A protein surface made of an exposed strand edge beside a helix poses a mixed chemical problem. The strand offers backbone groups that need hydrogen-bond partners, the side chains between strand and helix are largely greasy, and charged residues line the rim. A binder has to accommodate all of these in one shape. The target here, a DUF6894 domain-containing protein from Mesorhizobium, presented such a site to an 85-residue minibinder.

Target sequence: MARFFFDTGDRDLVLQDEIGVECAGLEEVRRVGFEGLIDLTRDALKSVDGQKLFVEVRDENGDKVLRLSLSLQIKLMR

Starting binder: MIKKIKLSENETLYIIEKGDVLRIIVRVRKKKDEDGNPYTIYDARFYLKKDGELIEYRFVLVPESELSEEDVFFNVEKFYDIVKN

Here is the predicted structure of the unmutated complex.
Amino acid sequence: MARFFFDTGDRDLVLQDEIGVECAGLEEVRRVGFEGLIDLTRDALKSVDGQKLFVEVRDENGDKVLRLSLSLQIKLMR
Amino acid sequence: MIKKIKLSENETLYIIEKGDVLRIIVRVRKKKDEDGNPYTIYDARFYLKKDGELIEYRFVLVPESELSEEDVFFNVEKFYDIVKN
Repeated sequence: MARFFFDTGDRDLVLQDEIGVECAGLEEVRRVGFEGLIDLTRDALKSVDGQKLFVEVRDENGDKVLRLSLSLQIKLMR
Repeated sequence: MIKKIKLSENETLYIIEKGDVLRIIVRVRKKKDEDGNPYTIYDARFYLKKDGELIEYRFVLVPESELSEEDVFFNVEKFYDIVKN
């Protein structure tokens, strides 16, 4: 078990995780990261389209161990 | 139902039918960056009707390491829940 910090946001604004989450390994880190990205996506869909979102995970040493990037687009296909 | 079509060594297509969504297409593309490092693009498109309008939701995910098929389907389930609402 180690503690990982899940920074979230878009290209203009990053919310740094000062609490962290204890994870048993990289598989759990990926799962928690995806859940965070999904939450950001849900919120972004309530506003305008064309969002670019990401989650960046740091270990206890401050080293980047994972980056998840998502681009979403909504198109009316009339 | 899930159909998997391997188009090339570097490109796989998943065609997924789920609930009232008309079609879900996930295109997985393996590429290399400017320094020659491999990366994979997961391009998911959801086609559904809302209030009589056909809408395409496109999610492009670029993780630093490849996802297992289980992780791909996990993400599709979560994105489905988001677009269905």

Every structure and binding change described here was predicted by computation, and none was measured.

In the starting model, the binder's fifth strand ran antiparallel to the target's, making backbone hydrogen bonds along the stretch from target Ser69 to Met77. The binder's helix rested against the target helix that carries Phe34 and Ile38. Each trial made one or more swaps in the current lead, meaning the best design so far, and was compared with it.

Trial 1, Glu56His, was predicted to impair binding severely. Binder Glu56, in the pairing strand, had bonded to the backbone of target Lys75 and rested against target Met77. With histidine, the binder could not be placed reliably. Histidine can make the same backbone bond, so the cause may have been its bulkier ring or the loss of a negative charge near the lysine.

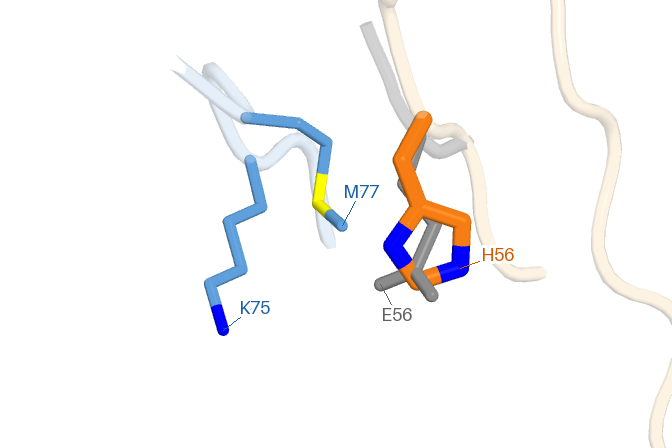
Glu56His overlaid on the earlier design's pose, with the old side chain in gray, the new one in orange, and target Lys75 and Met77 in blue. The close-ups each come from a single predicted structure, whose polar contacts are dashed; the discussion ignores those that don't recur across predictions.

Computed binding went down in trial 2, with Arg58Ser. Further along the same strand, the arginine had paired with the backbone of target Gln73, while also hydrogen-bonding to that residue and lying against it. The variant had no dependable bound structure, but serine is plausibly too short to reach across as arginine did.

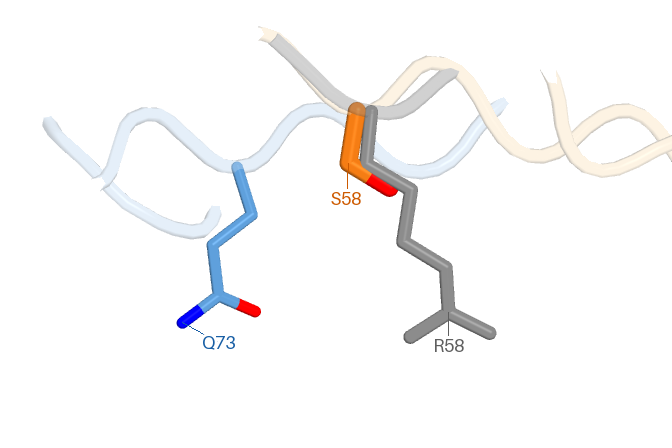
Arg58Ser beside target Gln73.

Trial 3 combined Glu56Gln+Ile82Tyr and gave a large predicted loss. Ile82, on the binder's helix, had nestled among target Ile38, Thr41, Arg42 and Leu45, where a tyrosine may be too large. Glutamine, meanwhile, removed the charge at binder position 56. The model settled on no clear complex, and the blame could not be divided between the swaps.

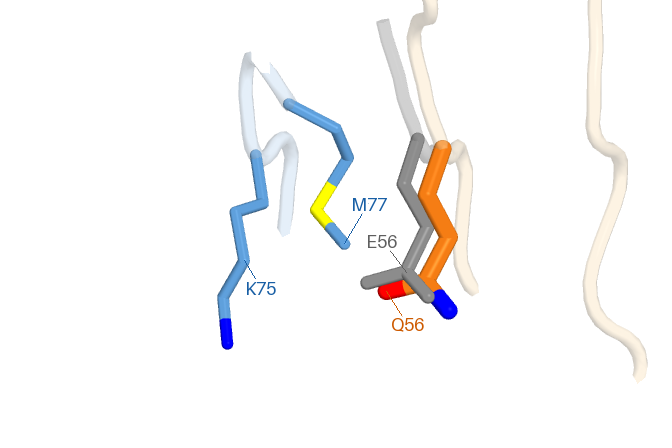
Glu56Gln with target Lys75 and Met77.

The calculation disfavored Tyr57Lys in trial 4. The tyrosine had projected from the binder's strand onto target Leu45 and Ile74, bridging helix and strand. Where the variant would sit was uncertain, but lysine offers no broad ring to cover those hydrocarbon side chains, and burying its charge among them would probably be costly.

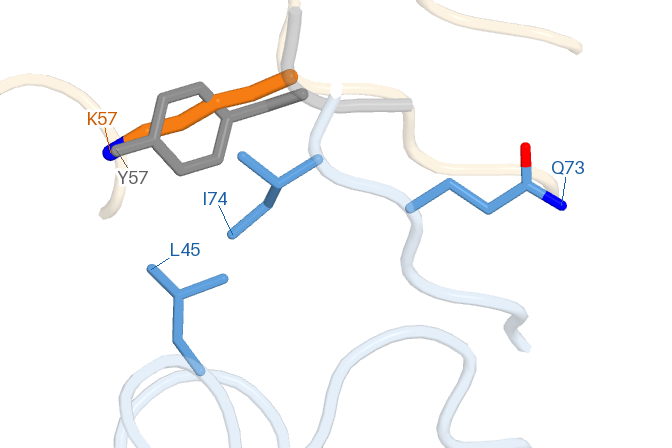
Tyr57Lys among target Leu45, Gln73 and Ile74.

Trial 5, Ile55Tyr, left predicted binding about where it was. This strand isoleucine had only grazed target residues Ile74 through Met77, whereas the tyrosine settled against target Leu76. The added contact brought no evident benefit, and the swap was not kept.

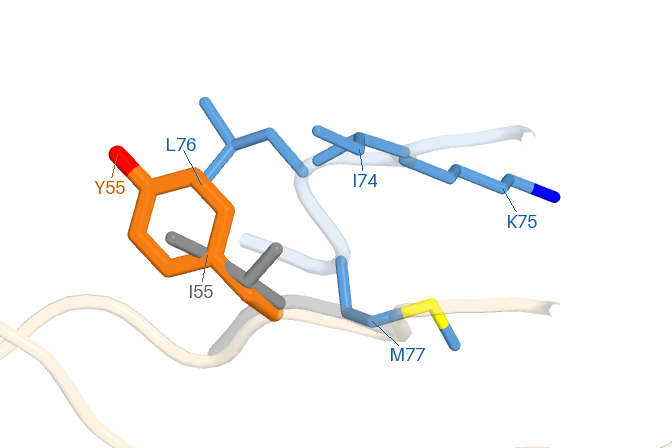
Ile55Tyr alongside target Ile74, Lys75, Leu76 and Met77.

In trial 6, Glu53Asn made little difference to the calculation. Both residues leaned on target Leu76, at one end of the paired strands. A shorter, neutral side chain apparently served as well as the acid there, and the starting design remained the current lead.

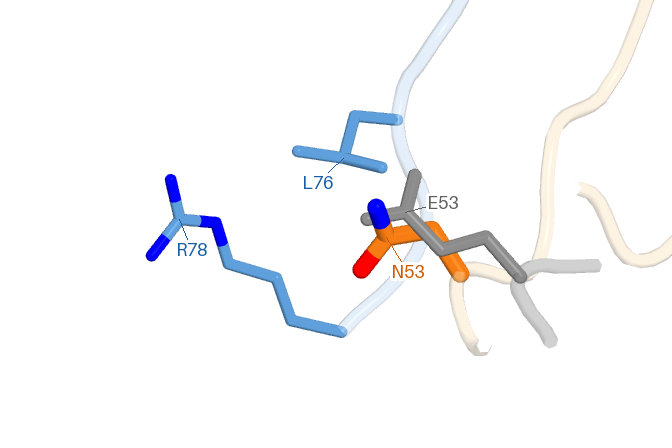
Glu53Asn near target Leu76 and Arg78.

Leu67Trp, in trial 7, was predicted to be roughly neutral. The leucine, in a binder loop, had touched target Phe34, while the tryptophan merely brushed target Arg30. Elsewhere, binder Phe79 picked up contact with Phe34, and binder Val62 lost its backbone bond to target Ser69. These shifts may have cancelled out, and leucine stayed.

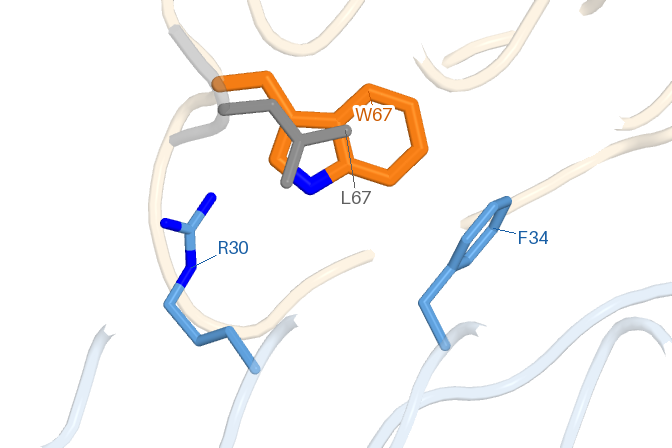
Leu67Trp with target Arg30 and Phe34.

Trial 8, Glu56Gln+Phe74Met, was disfavored by the calculation. Phe74 on the binder's helix had lain against target Arg31, and an aromatic ring offers arginine a flat surface that methionine lacks. Either that change or the missing charge at binder position 56 could have mattered, and there was no trustworthy structure to decide between them.

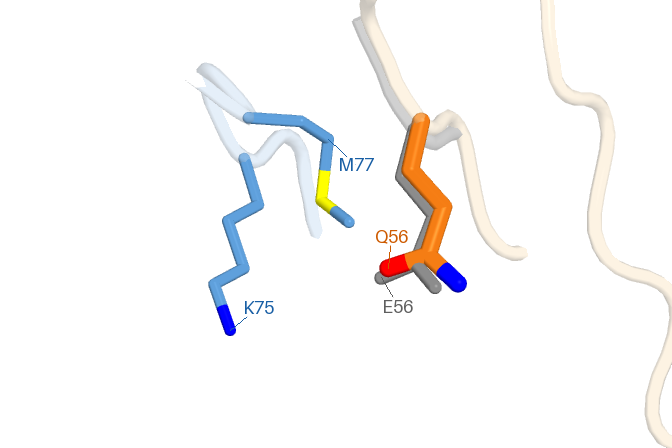
Glu56Gln superimposed on the earlier design's pose, next to target Lys75 and Met77.

A predicted loss followed Glu56Asn+Phe74Asp in trial 9. Asparagine shortened and neutralized the side chain next to target Met77, while aspartate replaced the ring beside target Arg31. An acid might in principle pair with that arginine, but the binder's placement became uncertain, and any such attraction was evidently not enough to offset the costs.

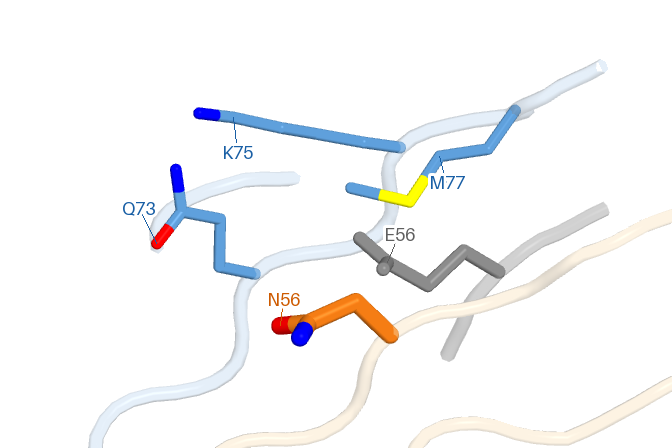
Glu56Asn with target Gln73, Lys75 and Met77.

In trial 10, Arg58Gln+Lys78Tyr was predicted to impair binding. Binder Arg58 had engaged target Gln73, and Lys78 on the binder's helix had lain across target Ile38, presumably using its hydrocarbon stem. Both swaps removed a long, positively charged side chain. With no reliable complex to inspect, neither could be singled out.

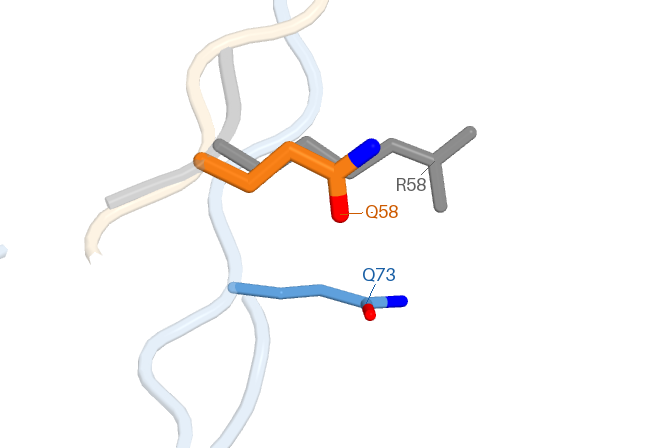
Arg58Gln opposite target Gln73.

The modelled interface improved in trial 11, with Tyr57Trp. Tryptophan kept the tyrosine's contacts with target Leu45 and Ile74 and also reached target Leu72, suggesting that its larger ring filled this greasy stretch more completely.

The effects spread along the binder. Its Glu64 gained a backbone bond to target Arg67, and its Phe74 gained contact with target Phe34 and Glu35. In exchange, binder Arg58 stopped lying against target Gln73, and binder Phe59 drew away from target Thr41 and Leu70. This variant became the current lead.

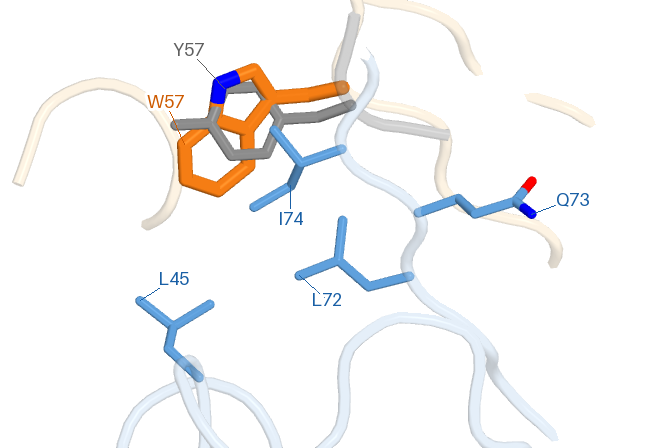
Tyr57Trp among target Leu45, Leu72, Gln73 and Ile74.

Trial 12 made Arg58Gln alone in the new lead, and computed binding fell sharply. The arginine's remaining contact had been its backbone bond to target Gln73, which glutamine could also supply, yet the variant found no convincing placement. The contacts did not explain so large an effect, although arginine's charge or length may have contributed.

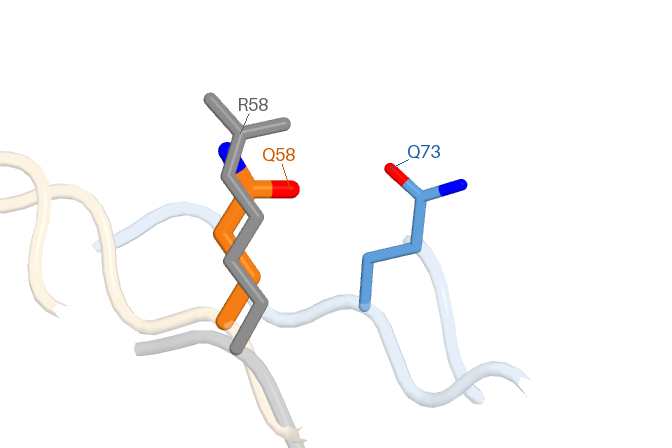
Arg58Gln and target Gln73.

Arg58Lys+Leu61Glu was strongly disfavored by the calculation in trial 13. Binder Leu61 had pointed from the strand toward target Phe34 and Leu70, an oily setting that would be expected to suit a carboxylate poorly. Lysine kept the positive charge at position 58, but whether it could stand in for arginine stayed unknown, since the swaps came together and the bound arrangement was unresolved.

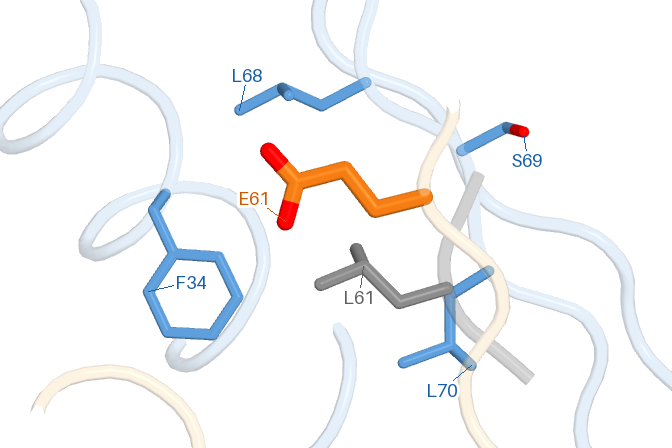
Leu61Glu with target Phe34, Leu68, Ser69 and Leu70.

Trial 14, Leu67Ile, brought a predicted gain. In the current lead, this loop leucine only skimmed target Arg30, and isoleucine made similarly faint contact with target Arg30 and Phe34. The benefit was therefore probably indirect, perhaps because branching nearer the backbone adjusted the loop.

Binder Phe59 regained target Leu70, and binder Pro63 met target Leu68. Binder Glu64 shifted its packing from target Leu66 to Arg67, while giving up a hydrogen bond to the latter's backbone. Binder Asp71 also no longer sat close to the like charge of target Glu27. Ile67 joined Trp57 in the current lead.

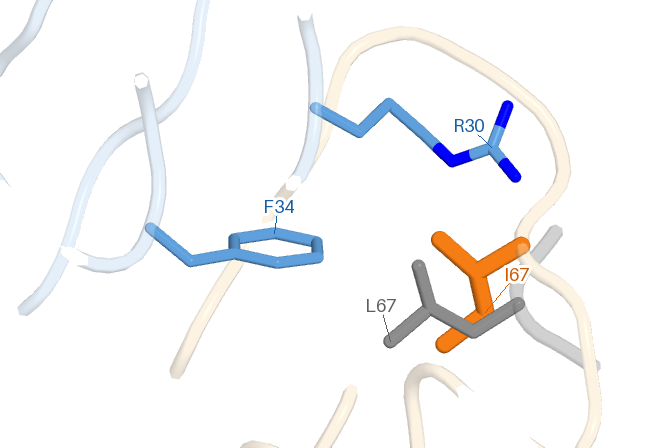
Leu67Ile near target Arg30 and Phe34.

With Asn75Leu in trial 15, the modelled interface deteriorated. Either side chain at this position on the binder's helix touched target Phe34, which might seem a natural partner for leucine. However, binder Leu61 lost contact with that ring, and binder Phe59 and Pro63 parted from target Leu70 and Leu68, respectively. A regained hydrogen bond from binder Arg58 to target Gln73 did not compensate. The leucine may have disturbed the fit of its neighbors.

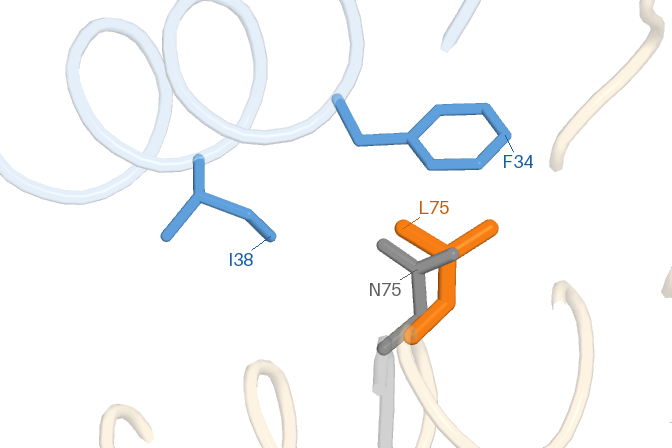
Asn75Leu beside target Phe34 and Ile38.

Trial 16, Val60Tyr+Ile82Tyr, was predicted to impair binding greatly. Binder Val60 had paired with the backbone of target Ser71, and binder Ile82 had rested on target Ile38 and Thr41. Replacing compact, branched residues with large rings may have caused crowding, though no reliable complex emerged to confirm it. As in trial 3, Ile82Tyr had a companion, so its own effect was unknown.

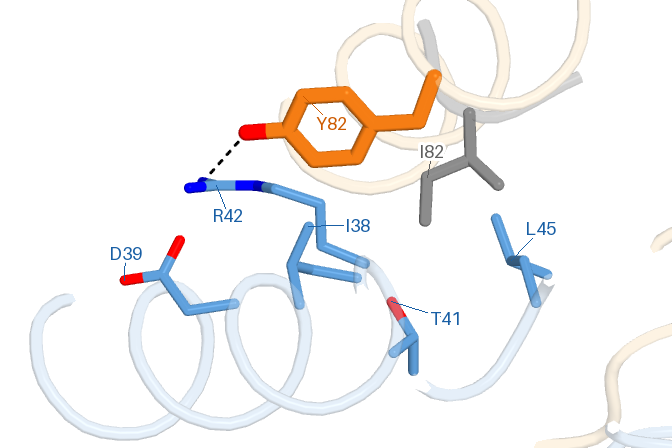
Ile82Tyr with target Ile38, Asp39, Thr41, Arg42 and Leu45.

Computed binding dropped steeply for Glu53Leu+Glu56Trp in trial 17. In the current lead, binder Glu53 touched target Leu76 and formed a salt bridge with target Arg78, while Glu56 still met target Lys75 and Met77. The variant's position on the target was unclear. Removing both acids may have weakened attraction to this positively charged end of the target, and tryptophan's bulk could have added to the trouble.

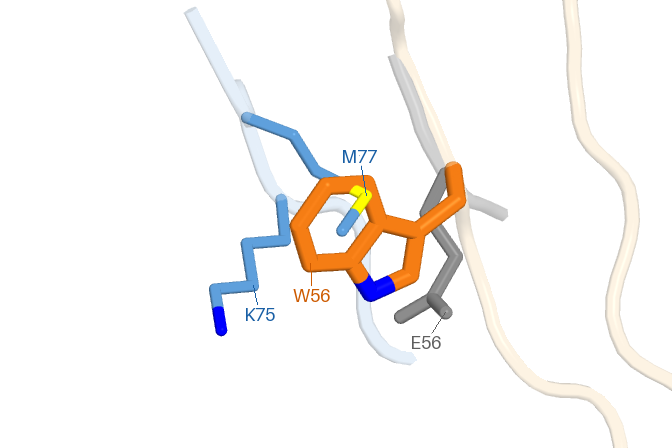
Glu56Trp laid onto the earlier design's pose, with target Lys75 and Met77.

Trial 18, Leu54Met, produced no appreciable predicted change. Methionine preserved both the backbone bond and the packing that this strand residue had made with target Met77. The two nonpolar side chains seemed interchangeable here, and leucine was retained.

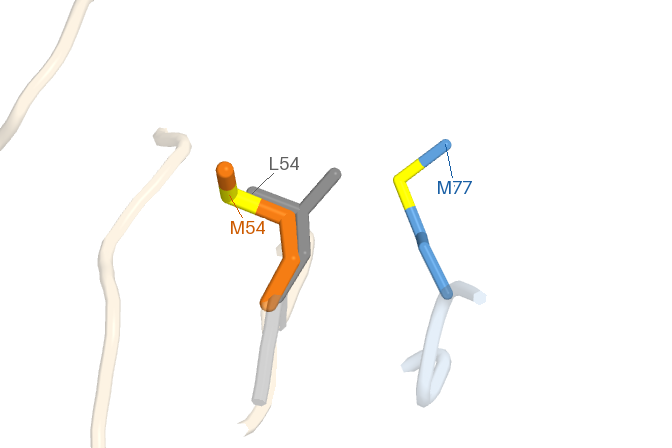
Leu54Met against target Met77.

In trial 19, Val62Ile+Ser68Asn was favored by the calculation. Isoleucine kept the strand's backbone bond to target Ser69 and, like valine, has a branched shape well suited to strands. In the binder's loop, serine had lightly touched target Arg30, and asparagine grazed both Arg30 and Glu27. These small differences did not explain the gain or show which swap supplied it. Both were carried forward.

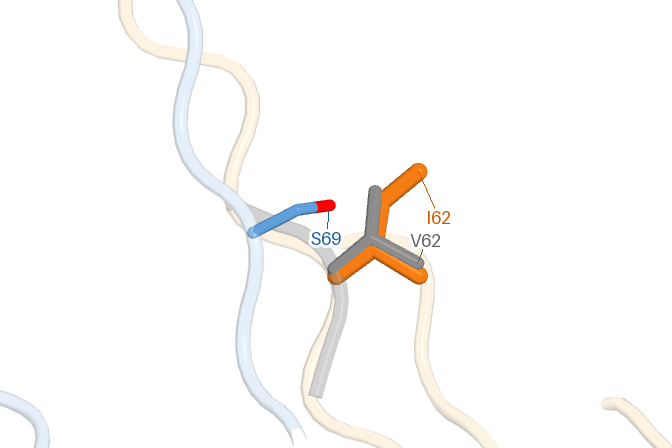
Val62Ile opposite target Ser69.

The best design overall thus carried Tyr57Trp+Val62Ile+Leu67Ile+Ser68Asn. It was predicted to bind far better than the starting design, and its interface was modelled with confidence.

Final binder: MIKKIKLSENETLYIIEKGDVLRIIVRVRKKKDEDGNPYTIYDARFYLKKDGELIEWRFVLIPESEINEEDVFFNVEKFYDIVKN

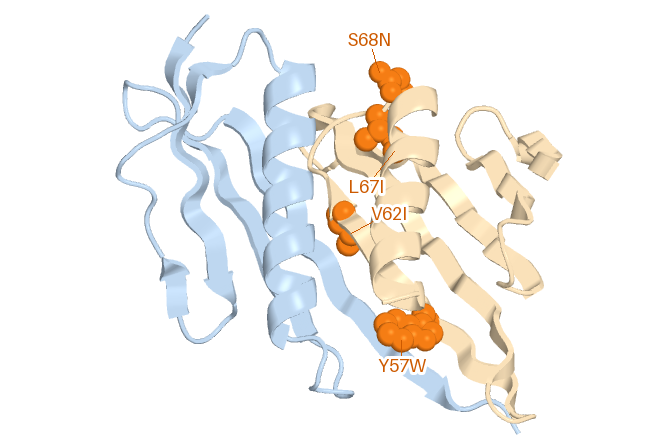
The whole final complex, with the target in pale blue, the binder in pale orange, and side chains that differ from the start as orange spheres.

What the predictions favor against this target is a paired strand backed by close nonpolar packing. Binder positions 54, 56, 58, 60, 62 and 64 supply backbone bonds along the target's edge, from Met77 to Arg67. Between them, position 57 does best with a large aromatic, tryptophan, against target Leu45, Leu72 and Ile74, while binder Phe59 and Leu61 cover the patch around target Leu70. From the binder's helix, Phe74, Asn75, Lys78, Phe79 and Ile82 gather around target Phe34 and Ile38, and Asp71 offers an acid to target Arg30 and Arg31.

The calculations also favor keeping the binder's Glu56 and Arg58, since every variant that altered either fared worse. In and near the loop, they prefer isoleucine at 67 and the combination of Ile62 with Asn68. Positions 53, 54 and 55 each tolerated the single swap tried. The changes to avoid are a lysine at 57, a leucine at 75 and, on the weaker evidence of paired swaps, an acid at 61, the loss of the ring at 74, or tyrosine at 60, 78 or 82.